# Shaping a minibinder against an actinomycete glyoxalase

This site on a glyoxalase from Actinomycetes poses a mixed chemical problem. Its strands present aromatic and aliphatic side chains alongside arginines, a glutamate and threonines, with prolines in the adjoining loops. A binder has to cover nonpolar surface while allowing for the polar groups it takes out of water.

Target sequence: MRIFRTYARVYATDLDAALSPLTALTGEPITTRFTMPNGLELATVGRILVVAGDERTLEPYRATSATLIVDDLDECQARLTRTGAEIVRGPQAAPTGRNLTARLPGGAQIEYVEWDEAQWERAGGRPAASNPS

Starting 88-residue minibinder: GKTKDEIAKEVVLEISYFGGSFFENDPEAEGAFVLADIYVVFGSEEEAKEWIKKNYPKYYEEVKDLSVPEEYKKMAIKQYKTKLELEQ

The two are predicted to dock like this:
């Protein structure tokens, strides 16, 4: 099992108010930005995923602190289960693979998103460019 | 610019980095959201499904029988209007 990338999650009530300091702090551009049907707004700055919305809409998601992009979700789930983690969502299909969320012993909650290695290498190991210079 | 195929691939990649956890136990809503975003690129649900069948055939089995709510279509159109160059 390989971990291709880790995103930290930052929760905010105002997306733009969060993004401005993060771009200044990291020197990274905003690379992904979109709105979910439930009204949450998502954006990335480097390896930080910002999830913004009102407090009630955010509440179900605040427990998840990170997203890991992995090559083998079956092995990932097997390792999680051996350590006593609880699967709290999934596995569930997505276009590039599957994803799941688990609560580790000790209380950390992390999402795992499967990509096959060929798709990951073709995508350049990053979100699609959304702000060309 | 970009072809519709290239734009659709970028949209799929963006969703695939982060999509699943925000649809809390509702995989049909996630599938409908994916279809809505590809619908914006091609202008029809049938073309969106055919594109998914060609490019992500395993995922097509998850979404082939879904329909896209009008609210999802409207939302997808609004948020991608300035980002997606749907006019040539």
């Amino acid at each position: 099992m390989r971990i291709f990338r880790t995103y930290a999650r930052v929760y905010a009530t105002d997306l733009d108010a969060a993004l401005s300091p993060l771009t200044a702090l990291t020197g990274e551009p905003i690379t992904t930005r979109f709105t979910m049907p439930n009204g949450l707004e998502l954006a990335t700055v480097g390896r930080i995923l910002v999830v913004a919305g009102d407090e009630r809409t955010l509440e179900p998601y605040r427990a998840t602190s990170a997203t890991l992009i992995v090559d083998d979700l079956d092995e990932c789930q097997a390792r999680l289960t051996r350590t006593g983690a609880e699967i709290v969502r999934g596995p569930q299909a997505a276009p590039t693979g599957r994803n799941l969320t688990a609560r580790l012993p000790g209380g950390a909650q992390i999402e795992y998103v499967e990509w096959d290695e060929a798709q990951w290498e073709r995508a350049g190991g990053r979100p699609a460019a959304s702000n060309p210079s | 610019g970009k072809t519709k195929d290239e734009i659709a691939k970028e949209v799929v990649l963006e969703i695939s980095y982060f999509g699943g956890s925000f649809f809390e136990n509702d995989p049909e809503a996630e599938g409908a959201f994916v279809l809505a975003d590809i619908y914006v690129v091609f202008g029809s649900e049938e073309e969106a499904k055919e594109w998914i069948k060609k490019n992500y055939p395993k995922y097509y089995e998850e979404v082939k029988d879904l329909s896209v709510p009008e609210e999802y279509k409207k939302m997808a159109i609004k948020q991608y209007k300035t980002k997606l160059e749907l006019e040539q």

All structures here are computed, and each outcome comes from comparing predictions rather than measurements. Each variant is made from, and judged against, the template, meaning the best design so far.

## 1. S21E/E24R

Q: Does S21E/E24R help or harm predicted binding?

A: It helps, and becomes the template. Binder S21 hydrogen-bonds to target R9 and E111. The longer E21 forms a salt bridge with R9 and hydrogen bonds with target T64 and T101, despite lying near E111's like charge. In the binder's loop, R24 rests against target P60 and Y61, which E24 only grazes. This comparison cannot divide the credit.

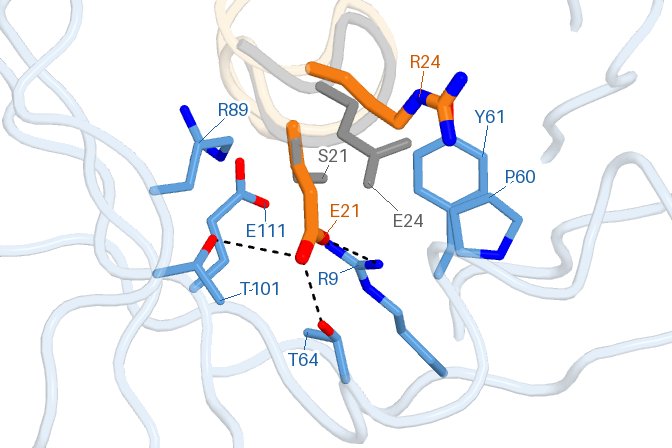
S21E/E24R near target R9, Y61 and E111, with old side chains gray, new ones orange and target residues blue. The close-ups each come from a single predicted structure, whose polar contacts are dashed; only those that persist from model to model count as bonds in the text.

## 2. E21S

Q: Imagine the template with only E21S changed. How would its affinity compare?

A: It is predicted to be lower, so E21 stays. Serine hydrogen-bonds to target E111 but gives up the links to R9, T64 and T101, suggesting that glutamate's wider network matters in this template.

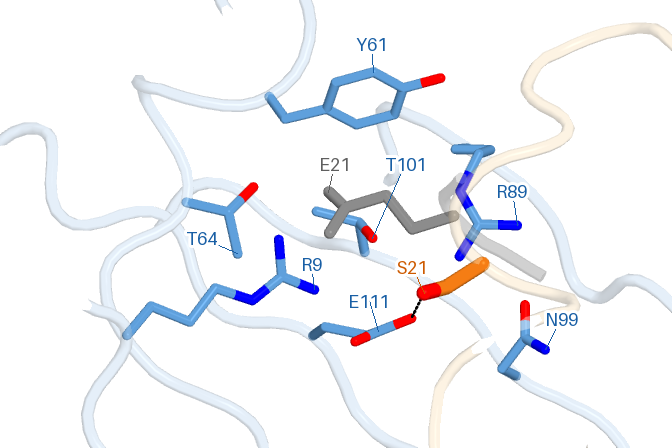
E21S amid target R9, T64, T101 and E111.

## 3. E62D

Q: Should I prioritize E62D?

A: No, predicted binding falls, and E62 stays. In binder helix 4, glutamate lies against target A93. Aspartate keeps the charge but hardly reaches that residue, so length may be the issue.

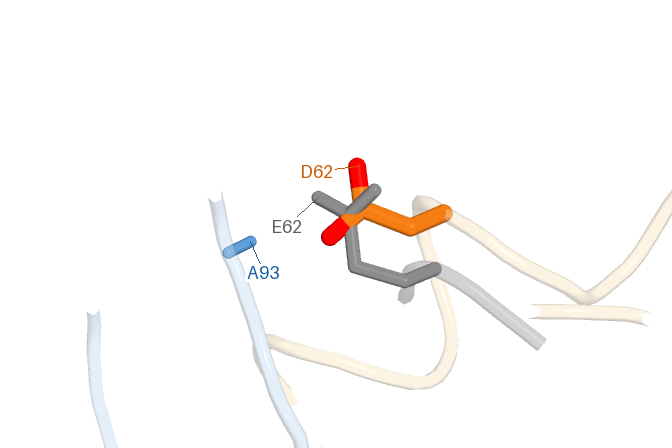
E62D beside target A93.

## 4. F18Y/E21H

Q: In which direction does F18Y/E21H push binding?

A: Sharply downward in the prediction, and the pair is dropped. In the template, F18 nestles against target Y7, T44 and L49, while E21 pairs with target R9. An added hydroxyl and a lost negative charge could each be costly, but the variant cannot be placed reliably, leaving the cause unknown.

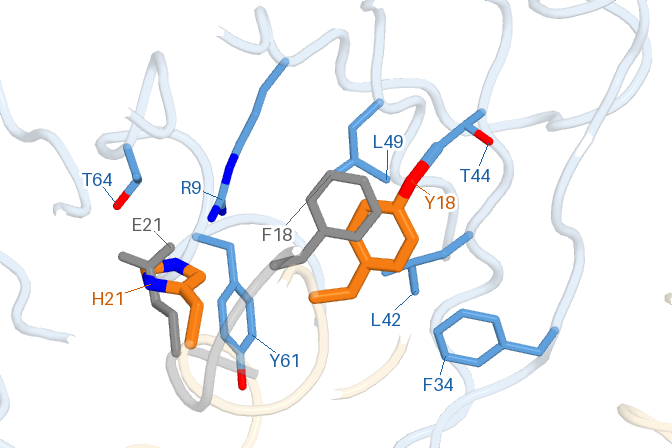
F18Y/E21H with target R9, T44, L49 and T64.

## 5. Q79N

Q: Put plainly, does Q79N help or harm?

A: It helps predicted binding and is carried forward. In binder helix 5, asparagine keeps glutamine's contact with target F34 and its hydrogen bond to the T35 backbone, while no longer packing against T35. Binder L86 gains contact with target T32, so the shorter amide may let the helix settle better.

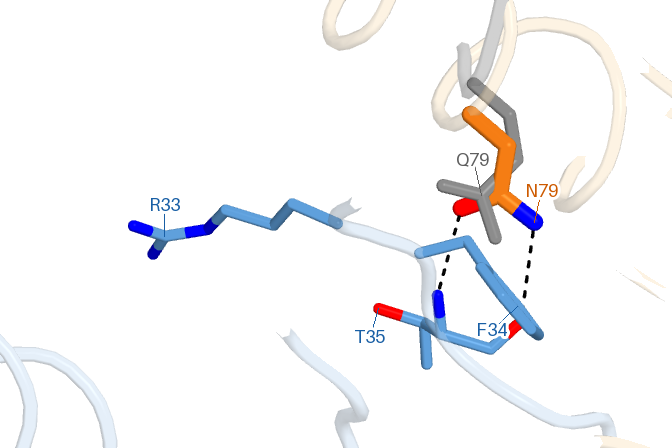
Q79N beside target R33, F34 and T35.

## 6. F33I/T82H

Q: How would a variant differing only by F33I/T82H compare?

A: Its modelled affinity is lower, and the template stands. Binder F33, in helix 2, spans target F34, M36 and P37; isoleucine reaches only P37, which binder F23 stops touching. Binder position 82 meets target R33 either way. Lost aromatic coverage is a plausible cause, though neither replacement is isolated.

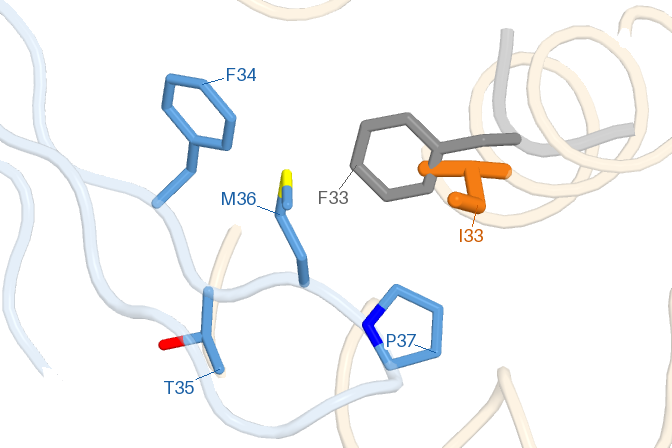
F33I beside target F34, M36 and P37.

## 7. V34T

Q: Does V34T deserve priority?

A: No, predicted binding falls steeply, so V34 stays. This helix 2 valine sits against target P95, which threonine merely brushes. Binder Y17 and F18 also lose contacts, although others appear along helix 1. The two side chains are similar in size, suggesting that a hydroxyl poorly suits the nonpolar proline ring.

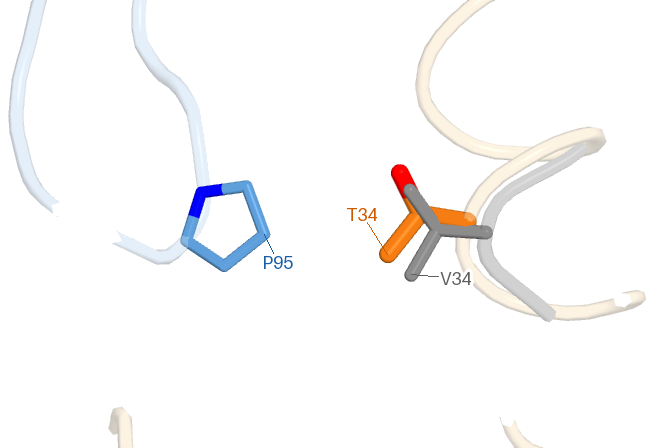
V34T beside target P95.

## 8. R24E

Q: Which way does R24E move binding?

A: Upward, as computed, and the template regains its original glutamate. Binder R24 now lies close to target R89, positive beside positive. E24 removes that likely repulsion and hydrogen-bonds to target Y61, which binder E21 also comes to touch. This points to S21E as the source of the first variant's gain.

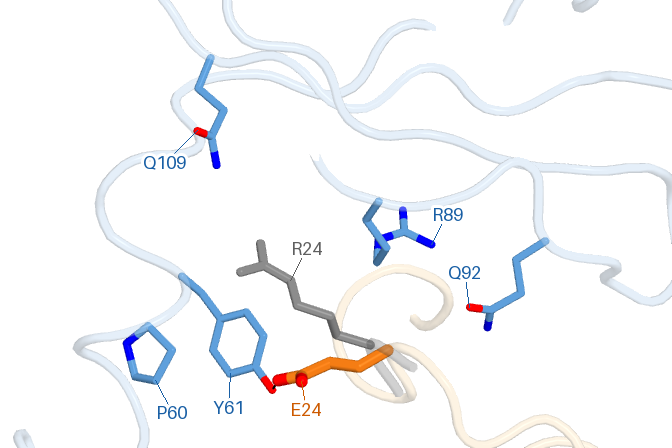
R24E near target P60, Y61 and R89.

## 9. D5E

Q: Does D5E help or harm?

A: Neither, really: predicted binding holds level, and D5 stays. Neither acid makes lasting contact with the target from this spot early in binder helix 1.

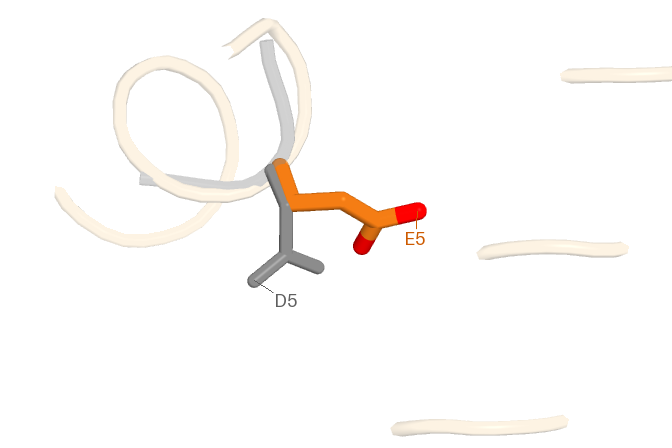
D5E, with no target residue close enough to draw.

## 10. E30M/D37M

Q: Suppose the template carries E30M/D37M. How would affinity compare?

A: It is predicted to be higher, and both helix 2 replacements are kept. M30 trades a hydrogen bond to target Q92 for packing against Q92 and A94. Binder G20 gains a backbone hydrogen bond to Q92, and binder E21 a salt bridge with target R89. Position 37 has no stable target contact before or after, so any contribution from it is presumably indirect.

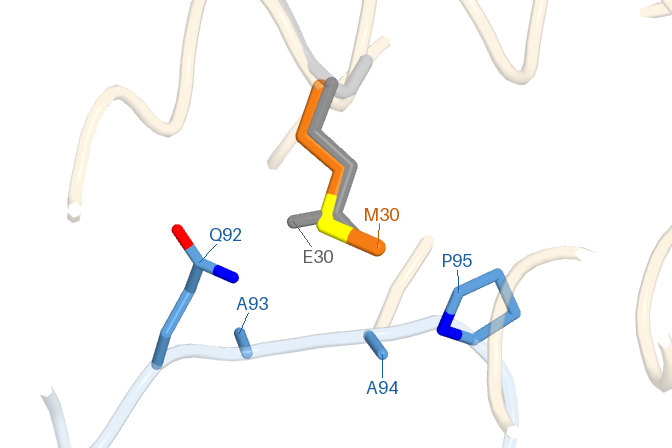
E30M beside target Q92 and A94.

## 11. F33Y/N79E

Q: Should F33Y/N79E be high on my list to make?

A: No, computed binding drops greatly, and neither is kept. Binder Y33 hydrogen-bonds to the target's T35 backbone but loses F34 and M36. Binder E79 keeps its own bond to that backbone and adds another to T35, while binder E14 and S16 lose hydrogen bonds. The new polar links apparently fail to compensate, though either replacement could be responsible.

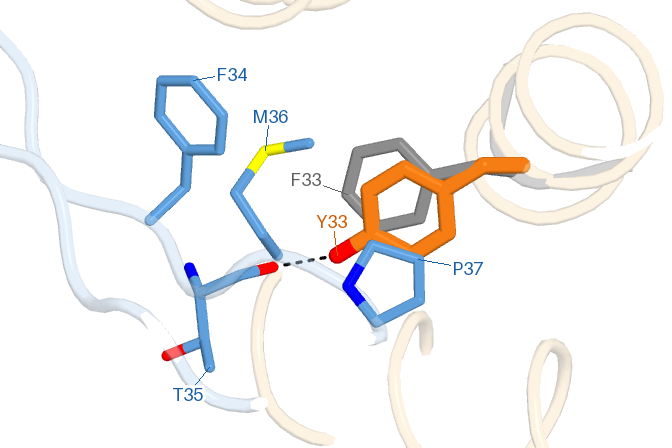
F33Y beside target F34, T35, M36 and P37.

## 12. F18L/F33M

Q: Where does F18L/F33M push binding?

A: Downward in the prediction, so both phenylalanines stay. Binder L18 retains F18's partners and adds target F34, whereas binder M33 loses target F34 and M36, keeping only P37. That echoes the other replacements at 33, but again a second change clouds the cause.

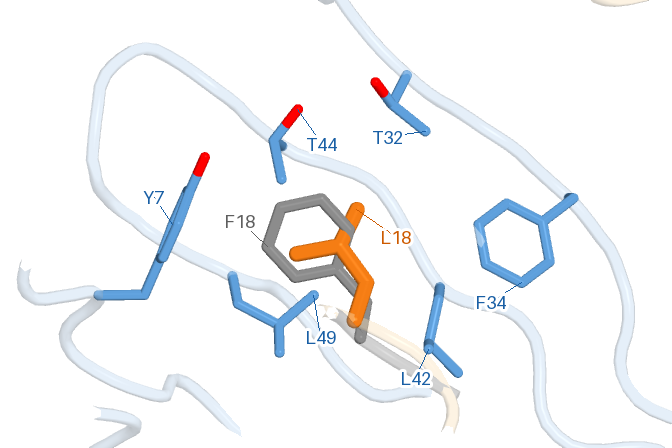
F18L amid target Y7, T32, F34, T44 and L49.

## 13. G20M

Q: Is G20M a help or a harm?

A: Neither, by prediction, and G20 stays. Methionine extends from binder helix 1 to target A94, R98 and N99, but glycine's backbone hydrogen bond to target Q92 disappears, as do bonds from binder S16 and E21. Gains and losses may cancel.

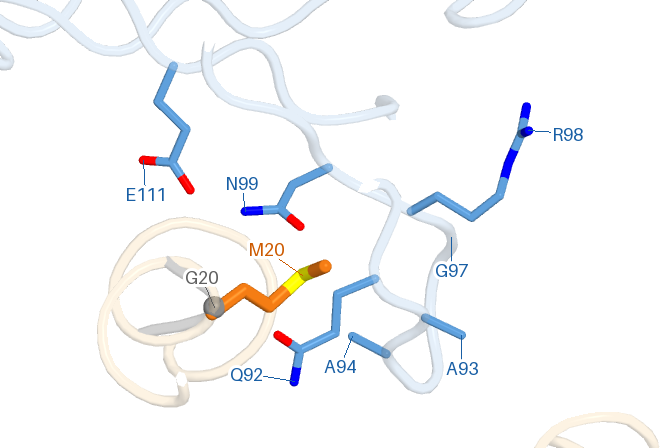
G20M near target Q92, A94, R98 and N99.

## 14. E21S/V63L

Q: Picture the template with just E21S/V63L. How would affinity compare?

A: Expected affinity is roughly unchanged, and the template stands. Binder S21 hydrogen-bonds to target E111 but forfeits the salt bridges with R9 and R89. Position 63, in binder helix 4, makes no persistent target contact either way. E21S alone is unfavorable in variant 2, so V63L or the newer template may compensate; the contacts do not explain how.

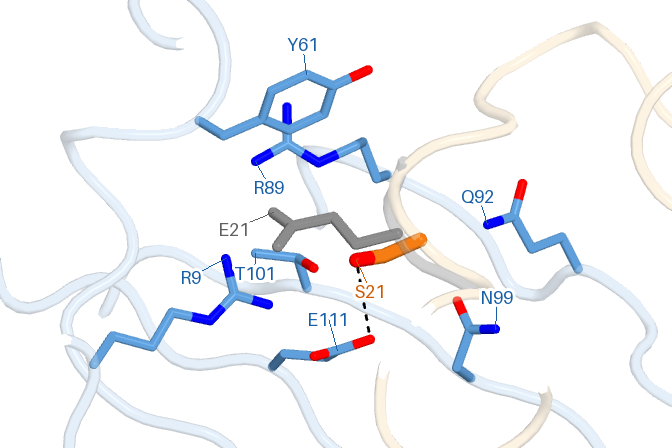
E21S amid target R9, R89, T101 and E111.

## 15. V12I

Q: Is there reason to prioritize V12I?

A: No particular reason: modelled binding is about the same, and V12 stays. Both side chains reach target P95 from binder helix 1, so the extra carbon seems tolerated without benefit.

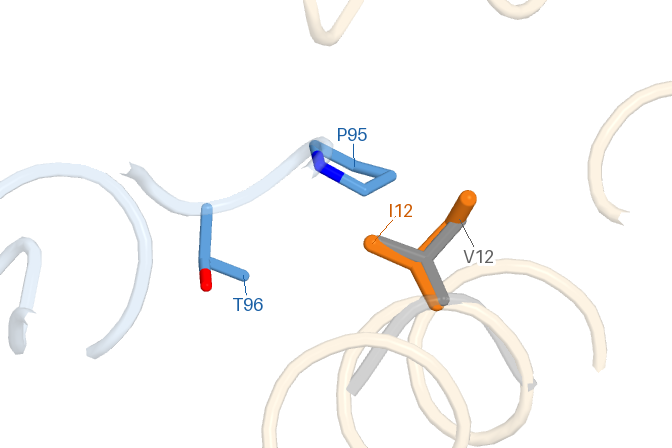
V12I beside target P95 and T96.

## 16. M30E

Q: In which direction does M30E shift binding?

A: Predicted binding stays put, and M30 remains. Glutamate only skims target A93, A94 and P95, giving up methionine's packing against Q92 and A94. That packing therefore seems dispensable, hinting that D37M contributes to the gain in variant 10.

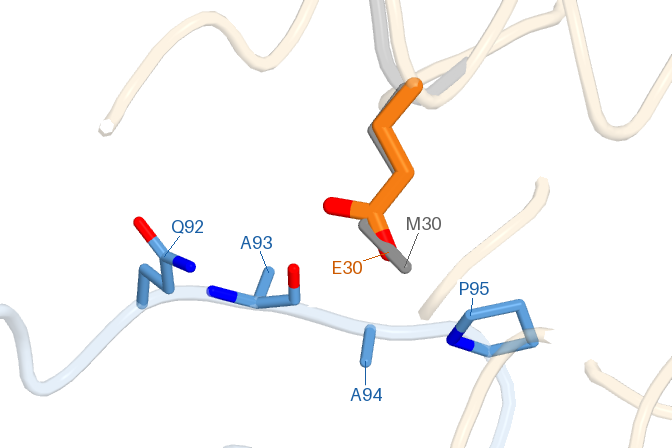
M30E near target Q92, A93, A94 and P95.

## 17. N79I

Q: Plainly, does N79I help or harm?

A: It harms predicted binding badly, so N79 stays. Isoleucine touches target F34 and T35, but its side chain cannot hydrogen-bond to the T35 backbone. Binder M75 also loses touch with T35. Leaving that backbone without its polar partner is a likely cost.

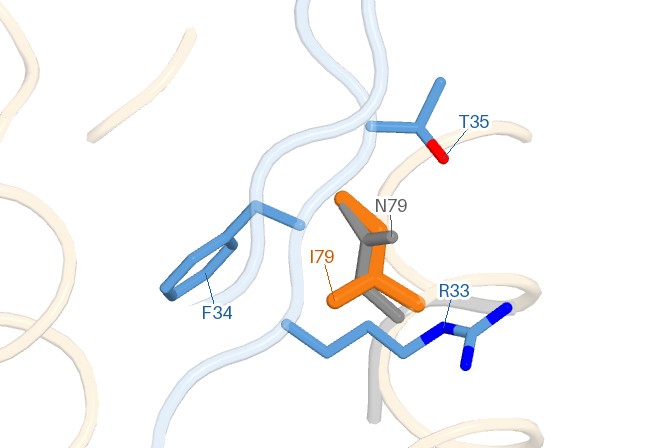
N79I beside target R33, F34 and T35.

## 18. G20S/E62L

Q: How would affinity compare with only G20S/E62L changed?

A: It is predicted to be comparable, and neither is adopted. Binder S20 keeps the backbone hydrogen bond to target Q92 and adds a bond to N99, perhaps merely replacing one to water. Binder position 62 now scarcely reaches target A93 as either glutamate or leucine.

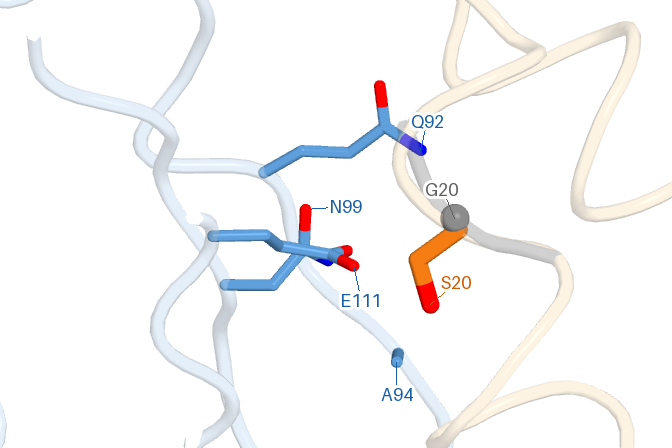
G20S near target Q92 and N99.

## 19. Y56I/Y59E

Q: Which way does Y56I/Y59E push binding?

A: Nowhere much, as computed, and the template stands. In a binder loop, I56 keeps contact with target P95 and adds W120. In helix 4, E59 loses nearly all of tyrosine's contact with target A93, A94 and P95. Binder V34 also loses P95, so that contact alone is unlikely to explain the V34T result.

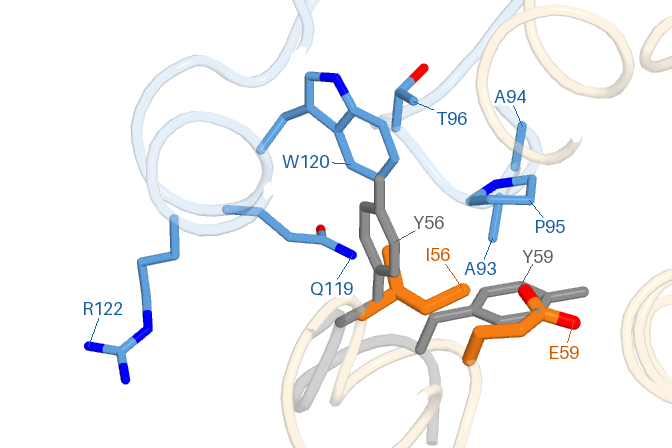
Y56I/Y59E near target A93, A94, P95 and W120.

## What this target wants

The best design is variant 10, which carries S21E/E30M/D37M/Q79N relative to the start. It has a confidently modelled interface and is predicted to bind far better than the starting design.

Final sequence: GKTKDEIAKEVVLEISYFGGEFFENDPEAMGAFVLAMIYVVFGSEEEAKEWIKKNYPKYYEEVKDLSVPEEYKKMAIKNYKTKLELEQ

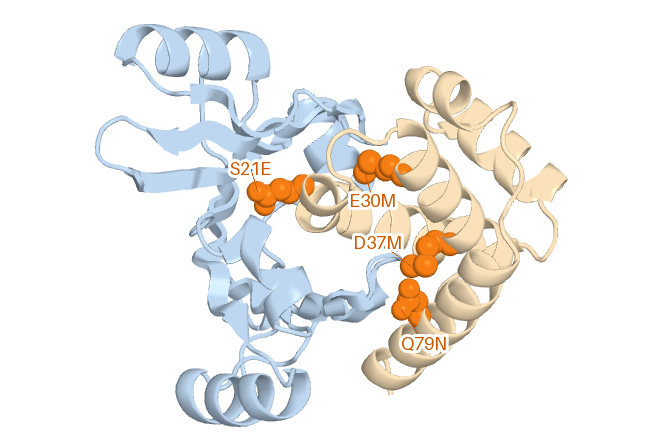
The final complex, with the target pale blue, the binder pale orange and the S21E/E30M/D37M/Q79N side chains as orange spheres.

The predictions favor broad nonpolar coverage with well-placed polar groups. Binder helix 1 carries much of the interface: Y17 meets target I69 and W115, F18 meets target Y7, T44 and L49, and F22 meets target M36, L40, L42 and V51. In helix 2, phenylalanine at 33 covers target F34, M36 and P37 most fully, although its alternatives appear only in paired replacements. Valine is strongly preferred to threonine at 34, and methionine at 37 may help indirectly.

Among the binder's polar positions, the predictions favor glutamate at 21, facing target R9 and R89, though its advantage depends on context. They also favor glutamate over arginine at 24, and asparagine's short, neutral amide at 79, bonded to the target's T35 backbone. Binder positions 5, 12, 20, 30, 56 and 59 appear more tolerant.

The changes to avoid, on these predictions, are a positive charge beside target R89, a hydroxyl at binder 34, a shortened acid at 62 and a nonpolar side chain at 79. Replacing binder F18 or F33 also calls for caution, since every variant that does so is predicted to bind less well.